The surface this binder covers on BlaI, a bacterial transcriptional regulator, is mostly helical: a stretch of leucines, phenylalanines and other nonpolar side chains, with arginines along its edge. The binder is a 64-residue helical minibinder. Every structure and outcome here is computed rather than measured, so the effects on binding are best read as plausible predictions.

The target sequence: MFSPLEAEVMRVIWRKGSATVREVWLALRDDGKRLAYTTVMTVMVRLHEKGLLRRVKEGKGYRYFPTQPHETLLRRFAMAVVDRLVAVFGEPAVSYLAEIVAERRRR

The starting binder: MNFSDLEKSILANWLEERVNEFEEAHKRGEGSRPDRIILAAIVIGAKDVLDLTDETYRSWLAKL

In silico complex, binder last:
């Protein structure tokens, strides 16, 4: 469960694909959130520690990337994948995959 | 359904990590047949959805 500020930070980063602390700070400021830079940095470091962000060195700081897509994006992707599998293999192949998924869940 | 170039990049990076995690688990004797089949189906369906190059597509399937 995200705190309200953590959720806003993640939303900014998901929207941008990646971001530095300064980029997030400026984006939140543009949205009307007047937060200290160090507050934003602390949240992003915590999200990194939780495994929700990864980071790479960029200049004197870091660029942060989400480790997982937003739930809504994953749902849309799953639906598109299923549509493609039906188009390529027909509905019987998807039925067999559903049986395999059910098998996995019994464990 | 259409995904932006940014969304495709996010999804492709995520899917690649799932494939790499399976490959590593398999090397440790921990991969399962249902997990392999489900992931392979996702990769197969993702080829056109994410506009994967043939090289990327074949590389990911080879790990499964």
């Amino acid at each position: 469960m995200f705190s309200p500020l953590e959720a806003e930070v993640m939303r900014v980063i998901w929207r941008k694909g990646s971001a530095t602390v300064r980029e997030v700070w400026l984006a939140l400021r543009d949205d009307g959130k007047r937060l200290a830079y160090t507050t934003v940095m602390t949240v992003m470091v915590r999200l990194h520690e939780k495994g929700l962000l990864r980071r790479v060195k960029e200049g004197k700081g870091y660029r942060y990337f989400p480790t997982q897509p937003h739930e809504t994006l994953l749902r849309r992707f799953a639906m598109a994948v299923v549509d493609r599998l039906v188009a390529v293999f027909g509905e019987p192949a998807v039925s067999y995959l559903a049986e395999i998924v059910a098998e996995r869940r019994r464990r | 359904m259409n995904f932006s170039d940014l969304e495709k990049s996010i999804l492709a990076n995520w899917l690649e990590e799932r494939v790499n995690e399976f490959e590593e688990a398999h090397k440790r004797g921990e991969g399962s047949r249902p997990d392999r089949i489900i992931l392979a189906a996702i990769v197969i369906g993702a080829k056109d959805v994410l506009d994967l190059t043939d090289e990327t597509y074949r590389s990911w399937l080879a790990k499964l």

In the starting model, the binder's opening loop and first helix lie against target L73, R76 and F77, while its second helix runs from target R104 past L97 and R84 to F77. Each step makes one substitution in the best design so far and is compared with that design. Only a substitution that ranks better is carried forward.

Step 1 is L6→V, in the binder's first helix, and it ranks better. The leucine rests on target G17, whereas the valine sits against target K50 and L52. The helix as a whole resettles: binder I10, L11 and W14 leave target P69, binder I10 picks up target A7 and M10, and binder E7 gains a hydrogen bond to target Q68. The benefit may come from this new seating as much as from the valine's own contacts. V6 is kept.

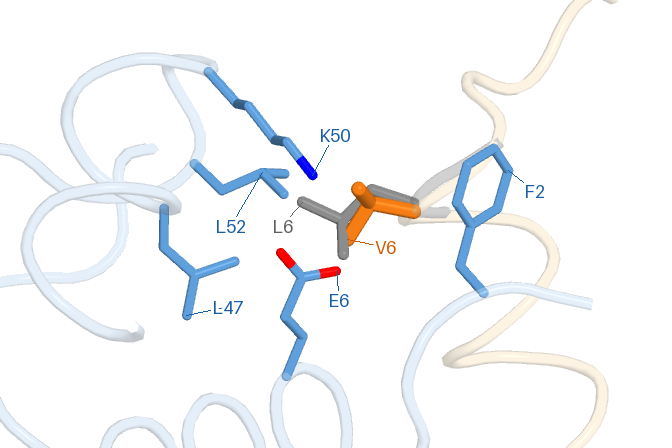
L6→V near target K50 and L52, with the old binder laid onto the new pose, the old side chain gray, the new one orange and target residues blue. Only one of the repeated predictions is pictured each time, with dashes for its possible hydrogen bonds; some don't hold up in repeat predictions, and the text doesn't count them.

Step 2, V49→E in the second helix, ranks about the same. Valine touches target F77 and A80, and glutamate retains only A80. Elsewhere, binder R33 gains a salt bridge to target E103 while binder A41 leaves target L97. The gains and losses may cancel, and V49 stays.

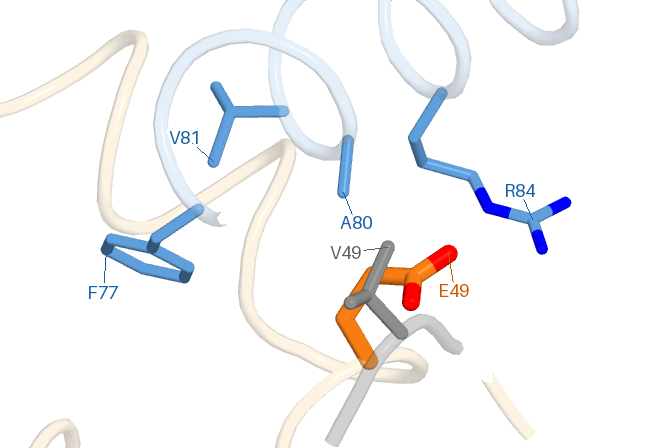
V49→E beside target F77, A80, V81 and R84.

In step 3, I10→V in the first helix leaves the ranking essentially unchanged. One carbon smaller, valine still meets target A7, M10 and W14 but no longer reaches L73. That contact seems dispensable, perhaps because other binder residues also cover target L73. The design retains I10.

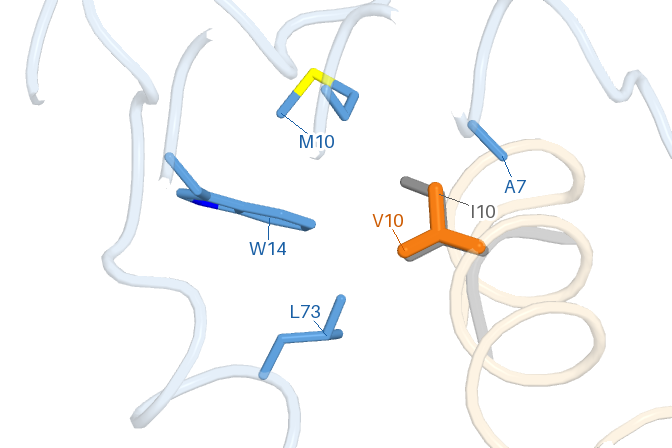
I10→V among target A7, M10, W14 and L73.

Step 4 makes F3→Y in the opening loop, and the design ranks far worse. Phenylalanine nestles among target L73, R76, F77 and A80. Tyrosine hydrogen-bonds to the backbone of target R76 and F77 but gives up the packing against F77 and A80, and binder E7 loses its bond to target Q68. Accommodating the hydroxyl probably pulls the ring out of a snug nonpolar fit, a cost the new hydrogen bonds do not repay.

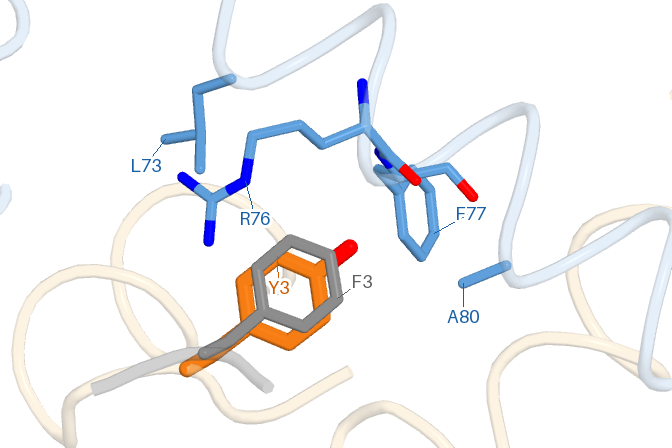
F3→Y with target L73, R76, F77 and A80.

With N13→H in the first helix, step 5 outperforms the best design so far in silico. Asparagine only grazes target P4 and A7, while histidine lies against both and reaches target F2 as well. Its flat ring likely offers more surface to the start of the target chain while remaining polar enough for a partly exposed spot. H13 joins V6 in the design.

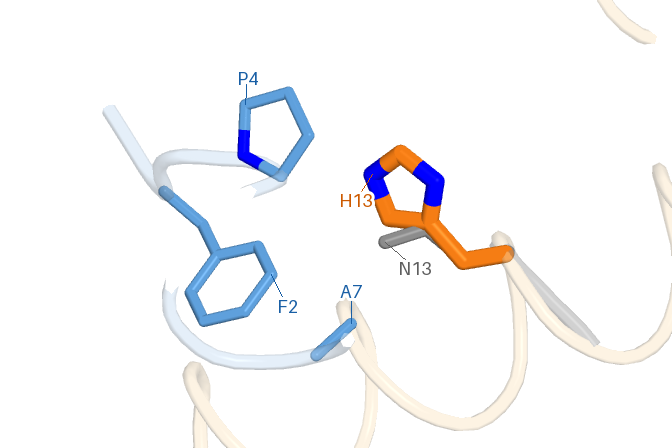
N13→H next to target F2, P4 and A7.

Step 6, V6→I, comes out level. Isoleucine preserves the valine's contacts with target E6, K50 and L52 and adds F2 and L47, though binder H13 slips off target P4. Either of these beta-branched side chains, which fork close to the backbone, appears to suit the site, and touching more of the target brings no advantage in itself. V6 remains.

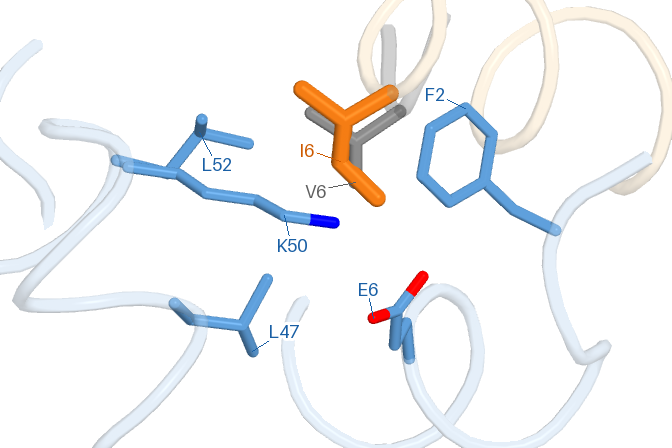
V6→I surrounded by target F2, E6, L47, K50 and L52.

F3→V, in step 7, underperforms by a wide margin in silico. Where the ring fills the space among target L73, R76, F77 and A80, valine merely brushes R76. A new contact between binder D5 and target F2 is evidently little compensation. Taken with the tyrosine result, this suggests a pocket that needs a side chain both large and nonpolar.

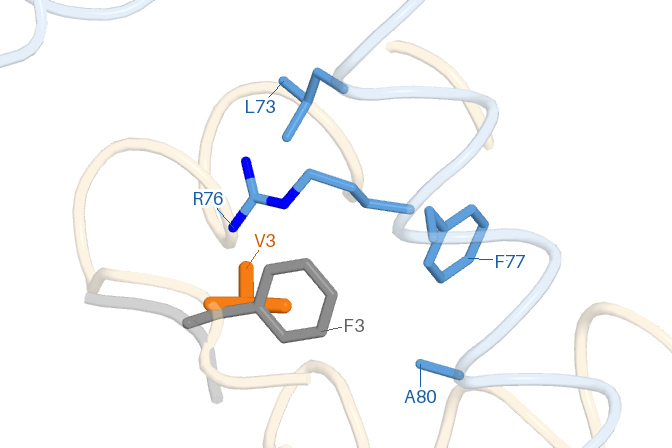
F3→V with target L73, R76, F77 and A80.

Step 8 introduces A41→K in the second helix and ranks worse. Alanine sits against target L97, and lysine keeps that contact while extending to Y96. Farther away, binder H13 loses target P4. A plausible cost is placing a long, charged side chain on a hydrophobic patch that a methyl group already fits.

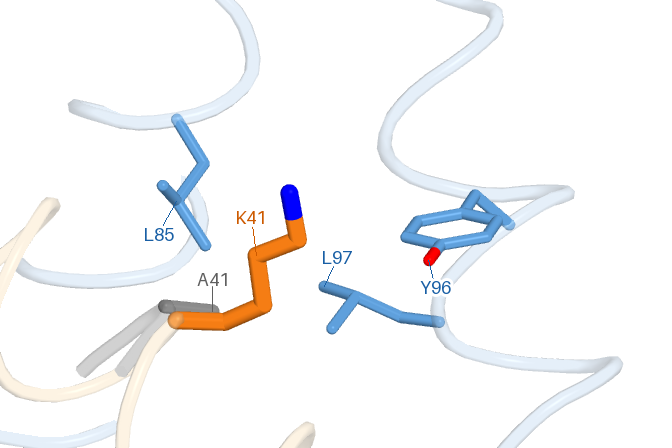
A41→K near target L85, Y96 and L97.

In step 9, L50→F at the end of the second helix ranks far worse. Both side chains lean on target F77, and the only other change is an added contact between binder P34 and target R104. The contacts do not explain so large a drop, though a rigid ring may be hard to fit where several binder residues already converge.

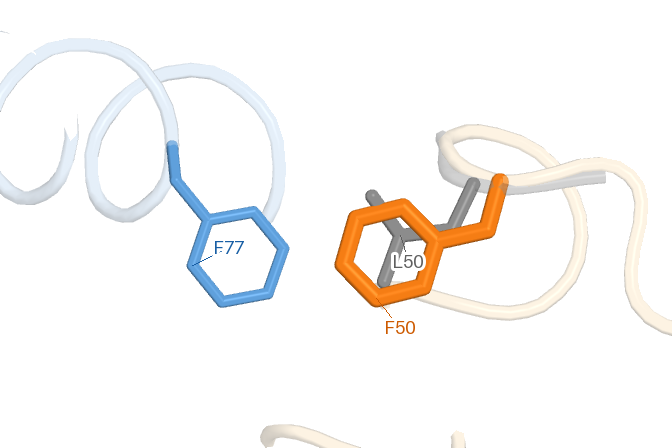
L50→F beside target F77.

Step 10, L11→V in the first helix, underperforms in silico. Valine touches target L73 and F77 just as leucine does, but binder H13 loses target P4 and binder I44 loses target L85. The shorter side chain may fill this central space less well, unsettling the edges of the interface.

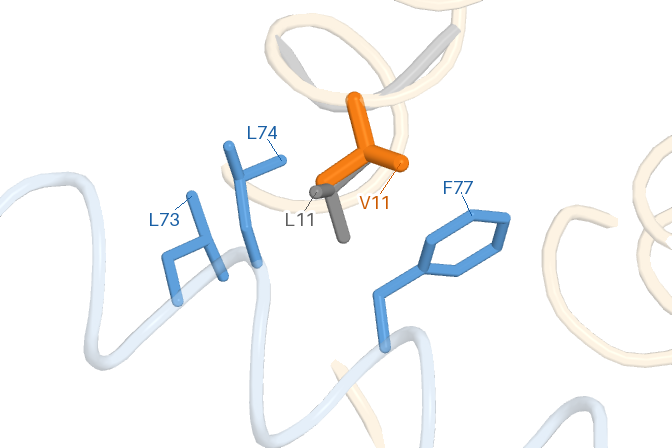
L11→V facing target L73, L74 and F77.

The design also ranks worse in step 11, with D48→N in the second helix. Aspartate forms a salt bridge with target R84, whereas asparagine makes only glancing contact, and a new contact from binder V49 to that arginine does not rescue it. Because the two side chains are nearly the same size, the missing negative charge is the likely cause.

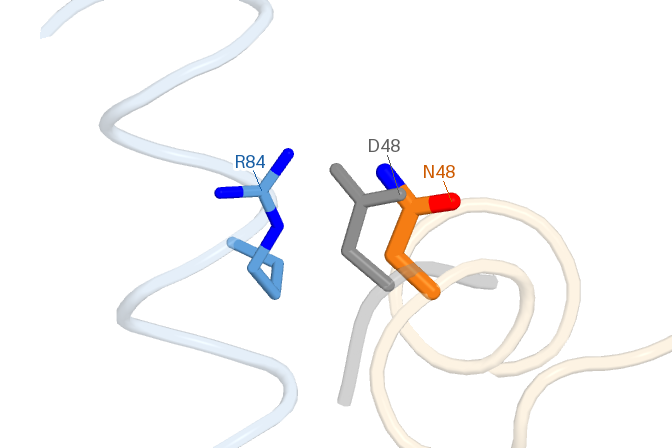
D48→N next to target R84.

Step 12 puts Y57→E in the third helix, with no real change in rank. Neither residue has a lasting contact with the target, which probably explains why such a sharp change in chemistry matters so little. Y57 stays.

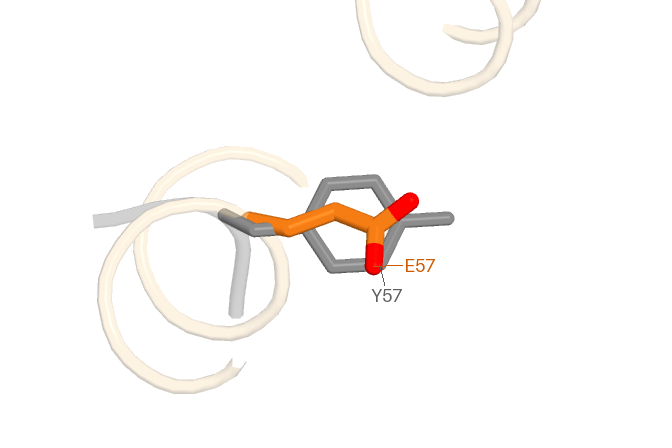
Y57→E, with no target residue close enough to draw.

L11→I, in step 13, ranks worse. Isoleucine maintains the contacts with target L73 and F77, and binder D48 adds packing against target R84, so no lost contact accounts for the result. The two side chains have the same atoms and differ in where they branch, which points to shape as the issue.

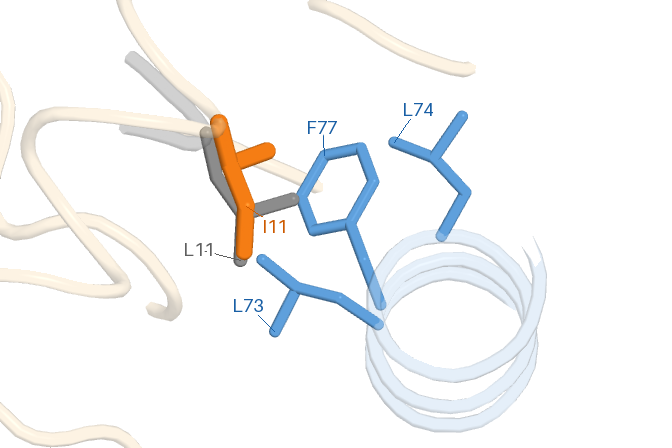
L11→I facing target L73, L74 and F77.

Step 14 makes L11→F and ranks far worse. The ring reaches target L74 in addition to L73 and F77, but binder W14 loses target L74 and binder I42 loses target F77. Phenylalanine seems to take up room that its neighbors need. Leucine thus ranks above a smaller, an equally sized and a larger hydrophobic replacement.

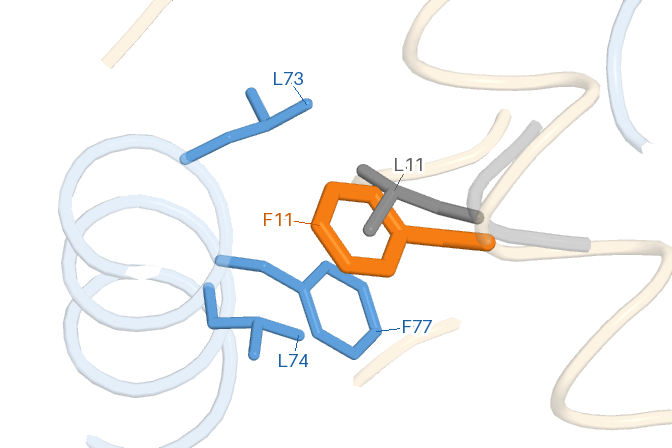
L11→F facing target L73, L74 and F77.

In step 15, A46→V in the second helix underperforms heavily in silico. Alanine touches target F77, and valine adds V81. Toward the start of that helix, however, binder D35, I37 and I38 lose their packing against target R104, I100 and V101, respectively. The extra bulk may act as a wedge, prying that end of the helix from the target.

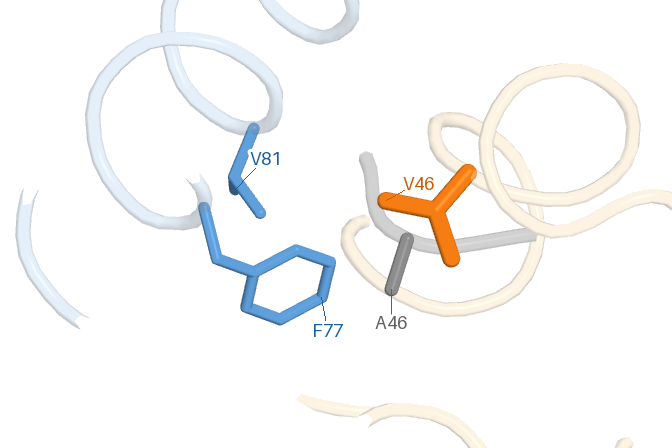
A46→V against target F77 and V81.

Step 16, W14→R in the binder's first helix, ranks worse. Tryptophan covers target L74 and F77. Arginine abandons both for a hydrogen bond to target H70 and brings its positive charge close to target R11. Lost hydrophobic cover and charge repulsion could each contribute, and this substitution cannot separate them.

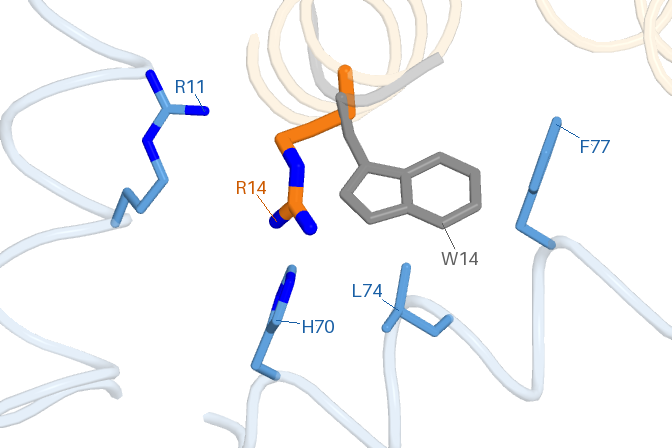
Binder W14→R among target R11, H70, L74 and F77.

With V49→M, step 17 underperforms the best design so far in silico. Methionine holds on to target F77 and A80 and stretches to V81, while binder A41 leaves target L97 and binder H13 leaves target P4. Glutamate here also lost the L97 contact without a penalty, so the difference may lie in methionine pushing deeper into an already full interface.

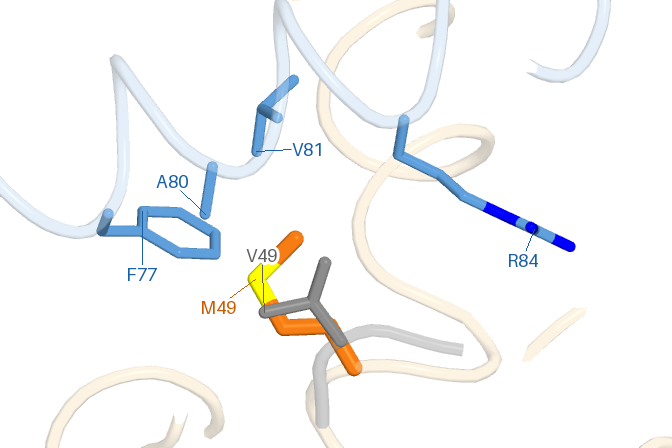
V49→M beside target F77, A80, V81 and R84.

Step 18 is T53→S, in the loop between the second and third helices, and it ranks better. Neither side chain makes steady contact with the target, and the one change at the interface is that binder S9 leaves target F2. The contacts offer no explanation, although removing a methyl group might let the loop settle more easily. S53 is carried forward.

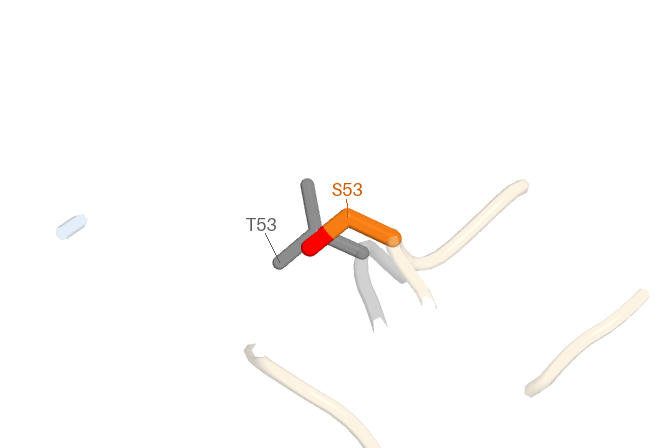
T53→S, with no target residue near enough to show.

In step 19, N2→Y in the opening loop ranks on a par with the best design so far. Both residues hydrogen-bond to target R76 through their own backbone, which probably makes the side chain unimportant. Binder S9 regains target F2 to no clear benefit, and N2 stays.

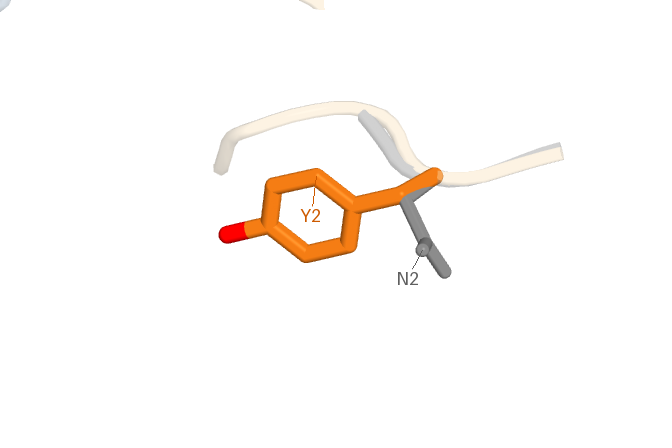
N2→Y, with no target residue close enough to draw.

The best design overall carries L6→V, N13→H and T53→S. It ranks far better than the starting binder, and its interface is predicted with confidence.

Its sequence: MNFSDVEKSILAHWLEERVNEFEEAHKRGEGSRPDRIILAAIVIGAKDVLDLSDETYRSWLAKL

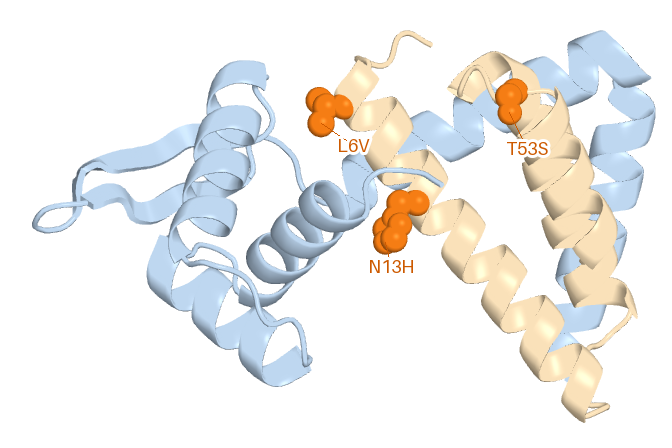
The whole final complex, with the target pale blue, the binder pale orange and the side chains that differ from the start as orange spheres.

Against this face of BlaI, the predictions favor a closely fitted hydrophobic core around target L73, F77 and A80. On the binder, that means phenylalanine at position 3, leucines at 11 and 50, a small alanine at 46, and tryptophan at 14 to cover target L74. They also favor alanine over lysine at binder position 41, facing target L97, and a negative charge at 48 to pair with target R84. The final model has further salt bridges, including binder E7 to target R76 and binder D35 to target R104, but no step tests them.

Toward the edges of the interface, the predictions prefer valine or isoleucine at binder position 6, against target K50 and L52, and histidine at 13, against target P4 and A7. Serine is favored in the loop at binder position 53, while positions 2, 10 and 57 tolerate the substitutions tried, and 49 accepts glutamate but fares worse with methionine. What the predictions disfavor is disturbing the core: adding bulk near target F77 and V81, shrinking or reshaping the side chains at binder positions 3 and 11, or putting a hydroxyl or a positive charge where nonpolar surfaces meet.